The starting design is a 122-residue nanobody directed at a GAF domain-containing protein from Bacteroidota. It has no reliably predicted position on this target. All structures and binding outcomes here are computed, not measured.

Target: MEGEEDMVANMANISAIIKEMFGFHWVGFYLVKGNELVLGPFQGPVACTRIKFGKGVCGSSWERKETIIVDDIDKFPGHIVCSPLSKSEIVVPIVADGEVIAVLDIDSENYGEFDGEDRGFLEEISRIIVKRE

Starting nanobody: QVQLQESGGGLVQAGGSLRLSCAASGRTFSTLASGWFRQAPGKEREFVAAVRSSGSKTYNADSVKGRFTISRDNAKNTVSLQMNSLKPEDTAVYYCAAGPQPARSPIGYNYWGQGTQVTVSS

Backbone model:
């Protein structure tokens, strides 16, 4: 990430690094474009291309401007199914100047994969992305 | 600065048990996650188990799930791997590692021991 100023390039490499380090089912970013989140750089199986504000875990993280941890995605109201193998999820908003510009979305095939230590680590990554832009 | 030294390796019959120990030096070990990796001749270093810095959560490779248990004692600056029901395919050099997160890939670890040989005879 050092020396690279382009946000999309950094997101692509961050997705690759996290995927390699932890082996999560899916790691990627959705970018805010108008009233939708549009699929950005990612690692893993084919995913939904667009998610509306407030919909699903990603849309809810965008709306609330906060990290959402879902231990069992079948219990999340309004969950959007993009992959049938996904069991748990964490979504971290990428906030610049008080506005969400993207979300970091990570899915696991295991229930309860993510907790507060994962949140802390991933929120630090989100701050690094913003500081370089 | 963290230095890691493994011990407890050796020769054991299939079905037997071994306990590996990893002694750490350095002030920051208690703030790091730790893990065990192994490498057989001609193979890449593979993940075995990892534990958070607090010890609150552990992770095991599918191939050793139910047979191996990682634990840590931050007061003694040690990480241990209890290996039960050993199989010939568990034969490898076992490495202790430490890093900021309990990664399943070697790329996530900054500090490595020199390794200890485990040989499981049939």
């Amino acid at each position: 990430m050092e020396g690279e100023e382009d946000m999309v390039a950094n997101m692509a490499n961050i997705s690759a690094i996290i995927k390699e380090m932890f082996g999560f089912h899916w790691v990627g970013f959705y970018l805010v474009k108008g009233n939708e989140l549009v699929l950005g750089p990612f690692q893993g199986p084919v995913a939904c291309t667009r998610i509306k504000f407030g919909k699903g875990v990603c849309g809810s993280s965008w709306e609330r401007k906060e990290t959402i941890i879902v231990d069992d995605i079948d219990k999340f109201p309004g969950h959007i199914v993009c992959s049938p193998l996904s069991k748990s999820e964490i979504v971290v908003p990428i906030v610049a100047d008080g506005e969400v510009i993207a979300v970091l979305d990570i899915d696991s095939e295991n229930y309860g994969e993510f907790d507060g230590e994962d949140r802390g680590f991933l929120e630090e990554i989100s701050r690094i992305i913003v500081k370089r832009e | 600065q963290v230095q890691l030294q493994e011990s407890g390796g050796g020769l054991v019959q299939a079905g037997g048990s071994l306990r590996l120990s990893c002694a750490a030096s350095g002030r920051t070990f208690s703030t790091l996650a730790s893990g065990w990796f192994r490498q057989a001749p001609g193979k890449e270093r593979e993940f075995v188990a990892a534990v958070r810095s607090s010890g609150s959560k552990t992770y095991n490779a599918d191939s050793v799930k139910g047979r191996f248990t990682i634990s840590r004692d931050n007061a003694k600056n040690t990480v241990s791997l209890q290996m039960n029901s050993l199989k010939p395919e568990d034969t490898a050099v076992y490495y202790c590692a430490a890093g900021p997160q309990p990664a399943r890939s070697p790329i996530g670890y900054n500090y490595w021991g020199q390794g200890t040989q485990v040989t499981v005879s049939s």

Numbering runs sequentially along each chain, without an antibody scheme. Each mutant carries swaps in the nanobody and is compared with its parent, the best design so far.

## Mutant 1

Swapping proline 102 to histidine, alanine 103 to proline and arginine 104 to methionine weakens predicted binding. Neither parent nor mutant docks convincingly, so contacts cannot explain the effect of these CDR3 changes.

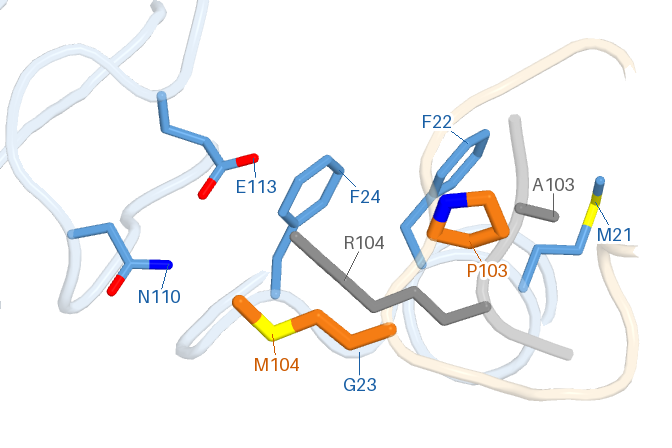
Arginine 104 to methionine and alanine 103 to proline near target Met21 and Phe22, with old side chains gray, new ones orange and target residues blue. These views use one predicted model apiece and draw its polar contacts as dashes; the text goes by what most predictions agree on, which may be fewer bonds.

## Mutant 2

With arginine 52 to methionine and lysine 57 to glutamine in CDR2, plus alanine 103 to proline, predicted affinity diminishes. Two positive charges disappear, but the placement remains too uncertain to suggest a cause.

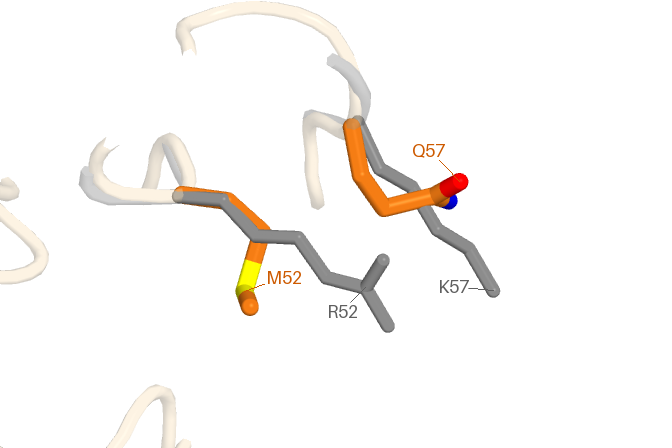
Arginine 52 to methionine and lysine 57 to glutamine, with the old binder laid onto the new pose and no target residue close enough to draw.

## Mutant 3

Given serine 53 to alanine and arginine 104 to lysine, the nanobody is expected to bind better. A defined pose emerges, with Lys104 forming a backbone-to-backbone hydrogen bond to target Met21 and Ala53 making no consistent contact. That bond needs no particular side chain, so it does not reveal which swap helps. This mutant becomes the parent.

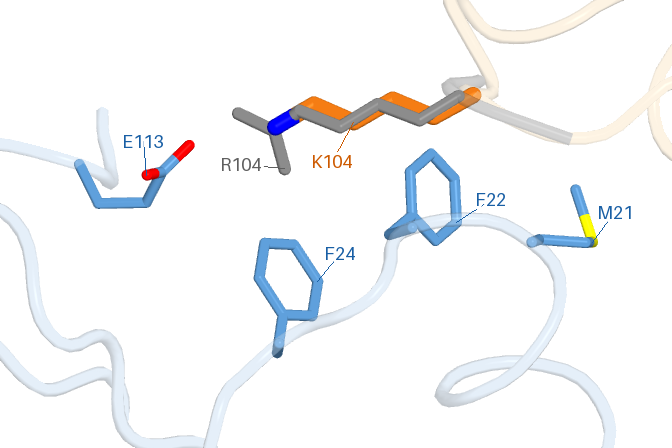
Arginine 104 to lysine beside target Met21 and Phe22.

## Mutant 4

Proline 102 to glutamate with alanine 103 to serine is a step backward in predicted binding. In the parent, Pro102 grazes target Phe22 and Ala103 rests against target Met21. The mutant loses its defined pose, perhaps because polar groups suit this hydrophobic patch poorly.

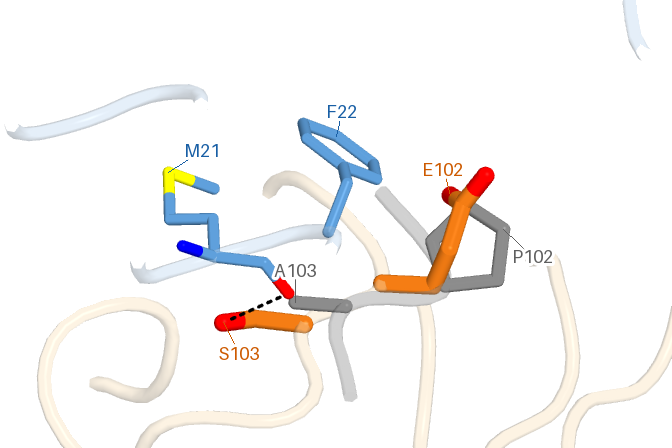
Alanine 103 to serine and proline 102 to glutamate near target Met21 and Phe22.

## Mutant 5

After swapping arginine 52 to lysine and glycine 108 to methionine, modelled binding deteriorates sharply. The parent's Arg52 forms salt bridges with target Asp115, Glu117 and Asp118, while Gly108 brushes target Met21. The mutant has no reliable placement. Lysine keeps the charge, so crowding at 108 is a plausible but untested cause.

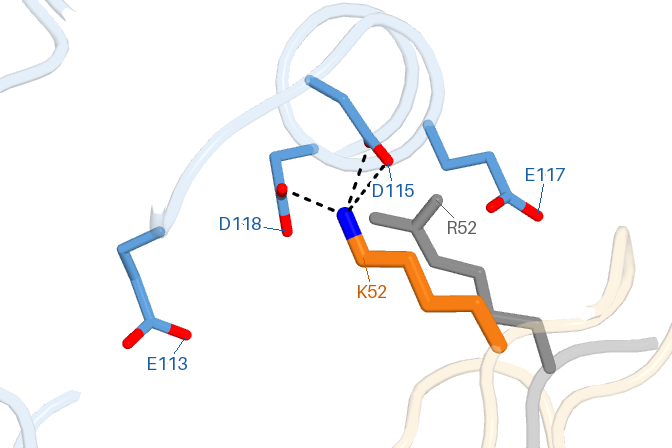
Arginine 52 to lysine near target Asp115, Glu117 and Asp118.

## Mutant 6

Predicted affinity falls with proline 102 to leucine and isoleucine 107 to histidine. The parent's Ile107 lies against target Glu20 and Met21, and Pro102 just reaches target Phe22. The mutant no longer docks clearly, possibly because polar histidine replaces aliphatic packing poorly.

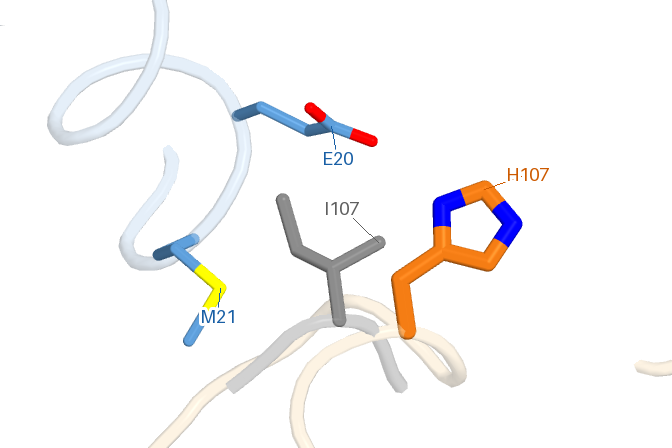
Isoleucine 107 to histidine beside target Glu20 and Met21.

## Mutant 7

A nanobody given serine 54 to arginine and serine 105 to tyrosine is predicted to bind much worse. The parent's Ser54 hydrogen-bonds to target Glu117, while Ser105 packs against target Met21 and bonds to it backbone to backbone. With bulky replacements at both close contacts, the pose becomes uncertain.

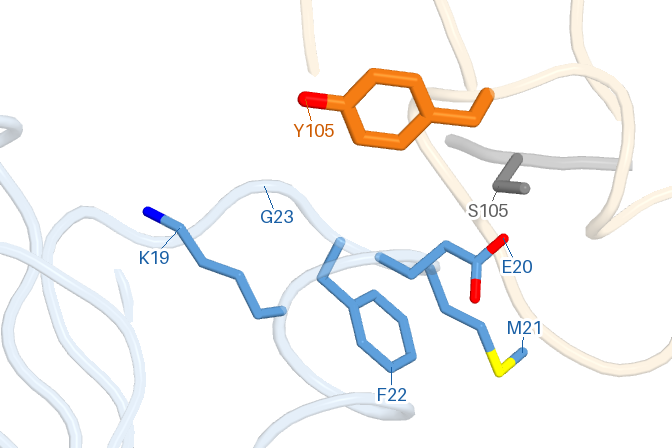
Serine 105 to tyrosine near target Glu20, Met21 and Phe22.

## Mutant 8

Tyrosine 59 to histidine with isoleucine 107 to tyrosine is a large setback for predicted binding. The parent's Tyr59 only skims target Glu113, whereas Ile107 packs on target Glu20 and Met21. No dependable pose remains, and an aromatic ring may fit poorly at 107.

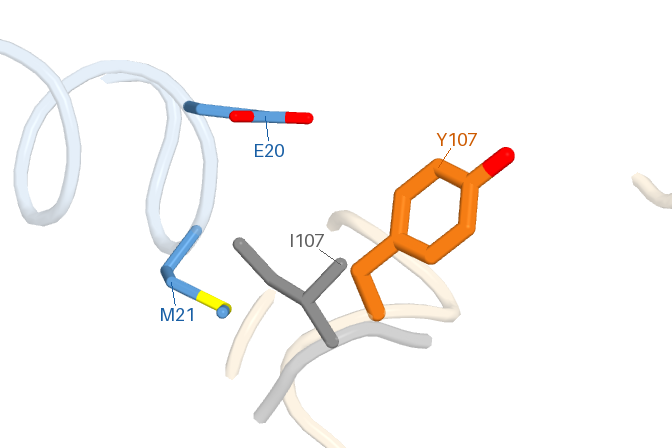
Isoleucine 107 to tyrosine beside target Glu20 and Met21.

## Mutant 9

Swapping serine 56 to tyrosine and glycine 108 to isoleucine greatly weakens computed binding. The original residues lightly touch target Glu117 and Met21, respectively, and the mutant finds no settled position. As in mutant 5, position 108 may lack room for a large side chain.

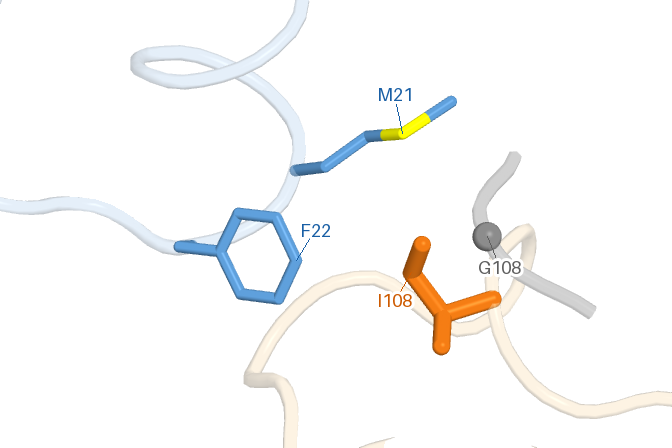
Glycine 108 to isoleucine near target Met21 and Phe22.

## Mutant 10

With arginine 52 to lysine, proline 100 to arginine and glutamine 101 to methionine, predicted affinity rises greatly. Where Pro100 had no consistent contact, Arg100 lies against target Phe121 and forms a salt bridge with target Glu124. Met101 keeps glutamine's contacts with target Phe22 and Phe121 and adds Glu117 and Asp118, its flexible, nonpolar chain plausibly suiting the aromatic rings. Lys52 retains salt bridges to target Asp115 and Asp118 but only packs against Glu117.

Elsewhere, the Ala53 backbone bonds to target Glu117, Lys57 bonds to the backbone of target Gly112, and Ala103 reaches target Phe22, while Ser105 leaves target Met21. No single swap can be credited, though Lys52 is evidently tolerated. All three carry forward.

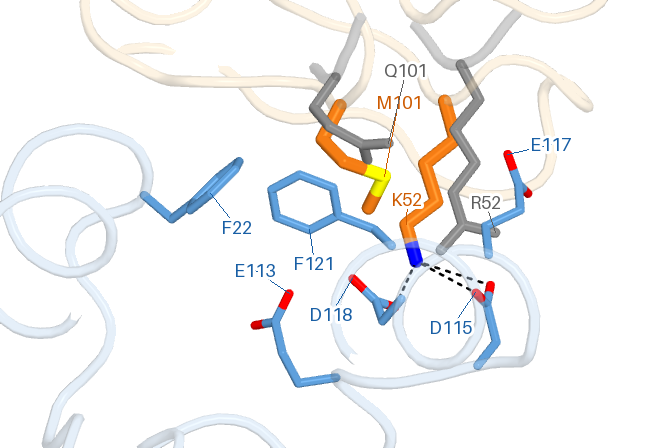
Arginine 52 to lysine and glutamine 101 to methionine among target Phe22, Asp115, Glu117, Asp118 and Phe121.

## Mutant 11

Given alanine 33 to glycine, proline 102 to alanine and lysine 104 to isoleucine, the nanobody is expected to bind better. Ile104 keeps the backbone bond to target Met21 and adds hydrophobic packing on target Phe22, a possible source of the gain. Ser105 now meets target Glu20. Position 33, in CDR1, still makes no steady contact, and 102 still grazes target Phe22. This mutant becomes the parent.

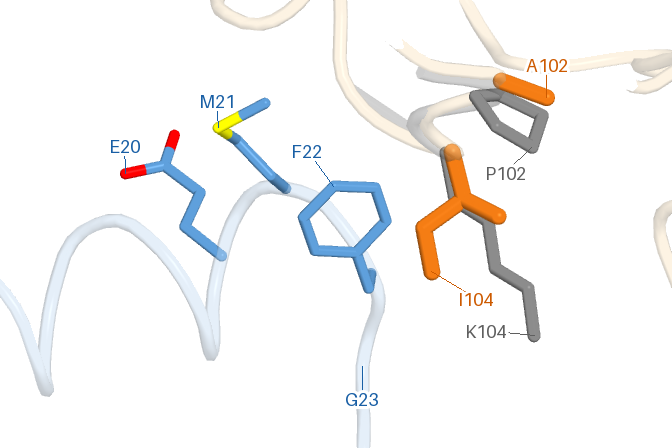
Lysine 104 to isoleucine and proline 102 to alanine near target Met21 and Phe22.

## Mutant 12

Serine 54 to arginine, serine 105 to histidine and isoleucine 107 to tryptophan together set predicted binding back. Positions 105 and 107 keep their partners, so the extra bulk reaches nothing new. Arg54 retains the backbone bond to target Glu117 but loses serine's side-chain bond. Lys57 also releases target Gly112, and a new bond from Ser56 to target Asp115 apparently fails to compensate.

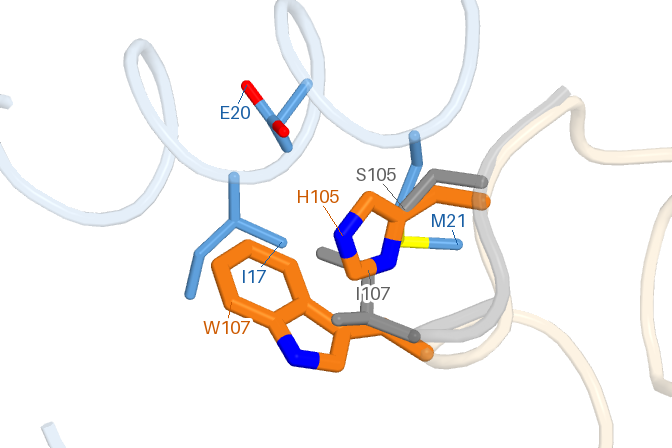
Isoleucine 107 to tryptophan and serine 105 to histidine near target Glu20 and Met21.

## Mutant 13

Swapping serine 56 to glycine and arginine 100 to lysine lowers modelled binding. Gly56 gives up faint contacts with target Asp115 and Glu117, while Lys100 preserves both the packing on target Phe121 and the salt bridge to Glu124. These small differences do not clearly explain the decline.

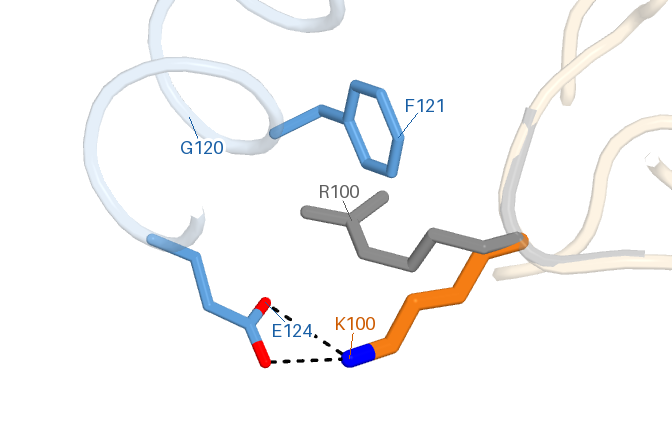
Arginine 100 to lysine beside target Phe121 and Glu124.

## Mutant 14

Predicted affinity drops steeply with arginine 100 to proline, isoleucine 104 to arginine and isoleucine 107 to arginine. Pro100 still touches target Phe121 but cannot pair with Glu124. Both arginines keep the isoleucines' contacts, and Arg107 adds a salt bridge to target Glu20. The lost ion pair and the charges placed beside target Met21 and Phe22 may outweigh that addition.

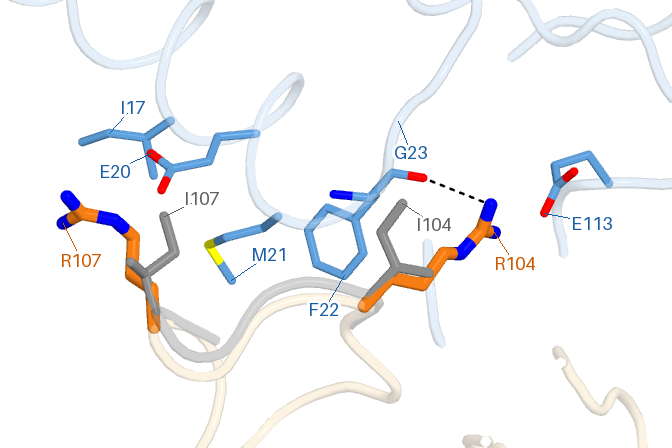
Isoleucine 104 to arginine and isoleucine 107 to arginine near target Glu20, Met21 and Phe22.

## Mutant 15

Given lysine 57 to isoleucine, alanine 103 to serine and isoleucine 107 to leucine, the nanobody is predicted to bind far worse. Ile57 loses the hydrogen bond to target Gly112 and only brushes Glu113. Ser103 trades packing on target Met21 for a bond to its backbone, and Leu107 keeps target Glu20 but loses Met21. Ser54 also drops its side-chain bond to target Glu117, so both loops appear to loosen.

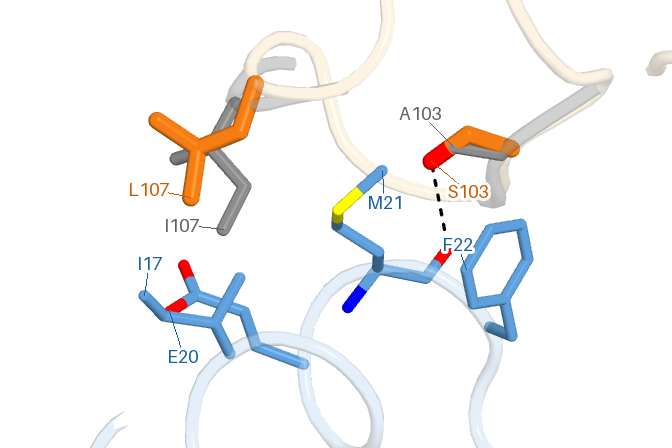
Isoleucine 107 to leucine and alanine 103 to serine around target Glu20 and Met21.

## Mutant 16

Serine 54 to asparagine, methionine 101 to glycine and isoleucine 104 to lysine amount to a large step backward in predicted binding. Gly101 abandons methionine's broad packing and only grazes target Phe22, which Lys104 no longer packs against. Asn54 keeps just its backbone bond to target Glu117. The lost hydrophobic contact probably outweighs a new bond from Lys52 to the backbone of target Glu113.

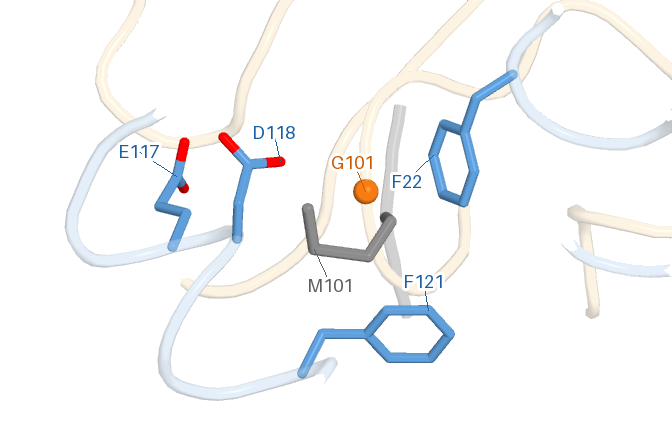
Methionine 101 to glycine near target Phe22, Glu117, Asp118 and Phe121.

## What the target favors

The best design is mutant 11, which has a confidently modelled interface and is predicted to bind far better than the start. It carries the new residues Gly33, Lys52, Ala53, Arg100, Met101, Ala102 and Ile104.

Final nanobody: QVQLQESGGGLVQAGGSLRLSCAASGRTFSTLGSGWFRQAPGKEREFVAAVKASGSKTYNADSVKGRFTISRDNAKNTVSLQMNSLKPEDTAVYYCAAGRMAAISPIGYNYWGQGTQVTVSS

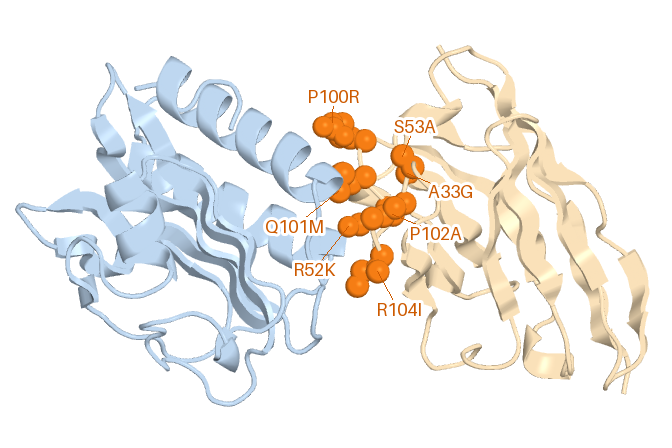
The final complex, with the target pale blue, the binder pale orange and side chains that differ from the start as orange spheres.

The predictions favor nonpolar CDR3 side chains over the target's helical patch of Met21, Phe22 and Phe121: methionine at 101, alanine at 103 and isoleucine at 104 and 107. A backbone bond from 104 to target Met21 accompanies this packing.

Around that patch, the acidic surface suits positive charges and hydrogen-bond donors. Arg100 pairs with target Glu124, and Lys52 with target Asp115 and Asp118. Ser54 and the Ala53 backbone bond to target Glu117, Lys57 to target Gly112, and Tyr59 to target Glu113.

Because swaps always come in groups, the cautions are inferences. The predictions argue against enlarging Ser54, Ser105 or Gly108, replacing Ile107 even with leucine, putting serine or proline at 103, stripping the side chain from 101, or removing the charge at 57 or 100.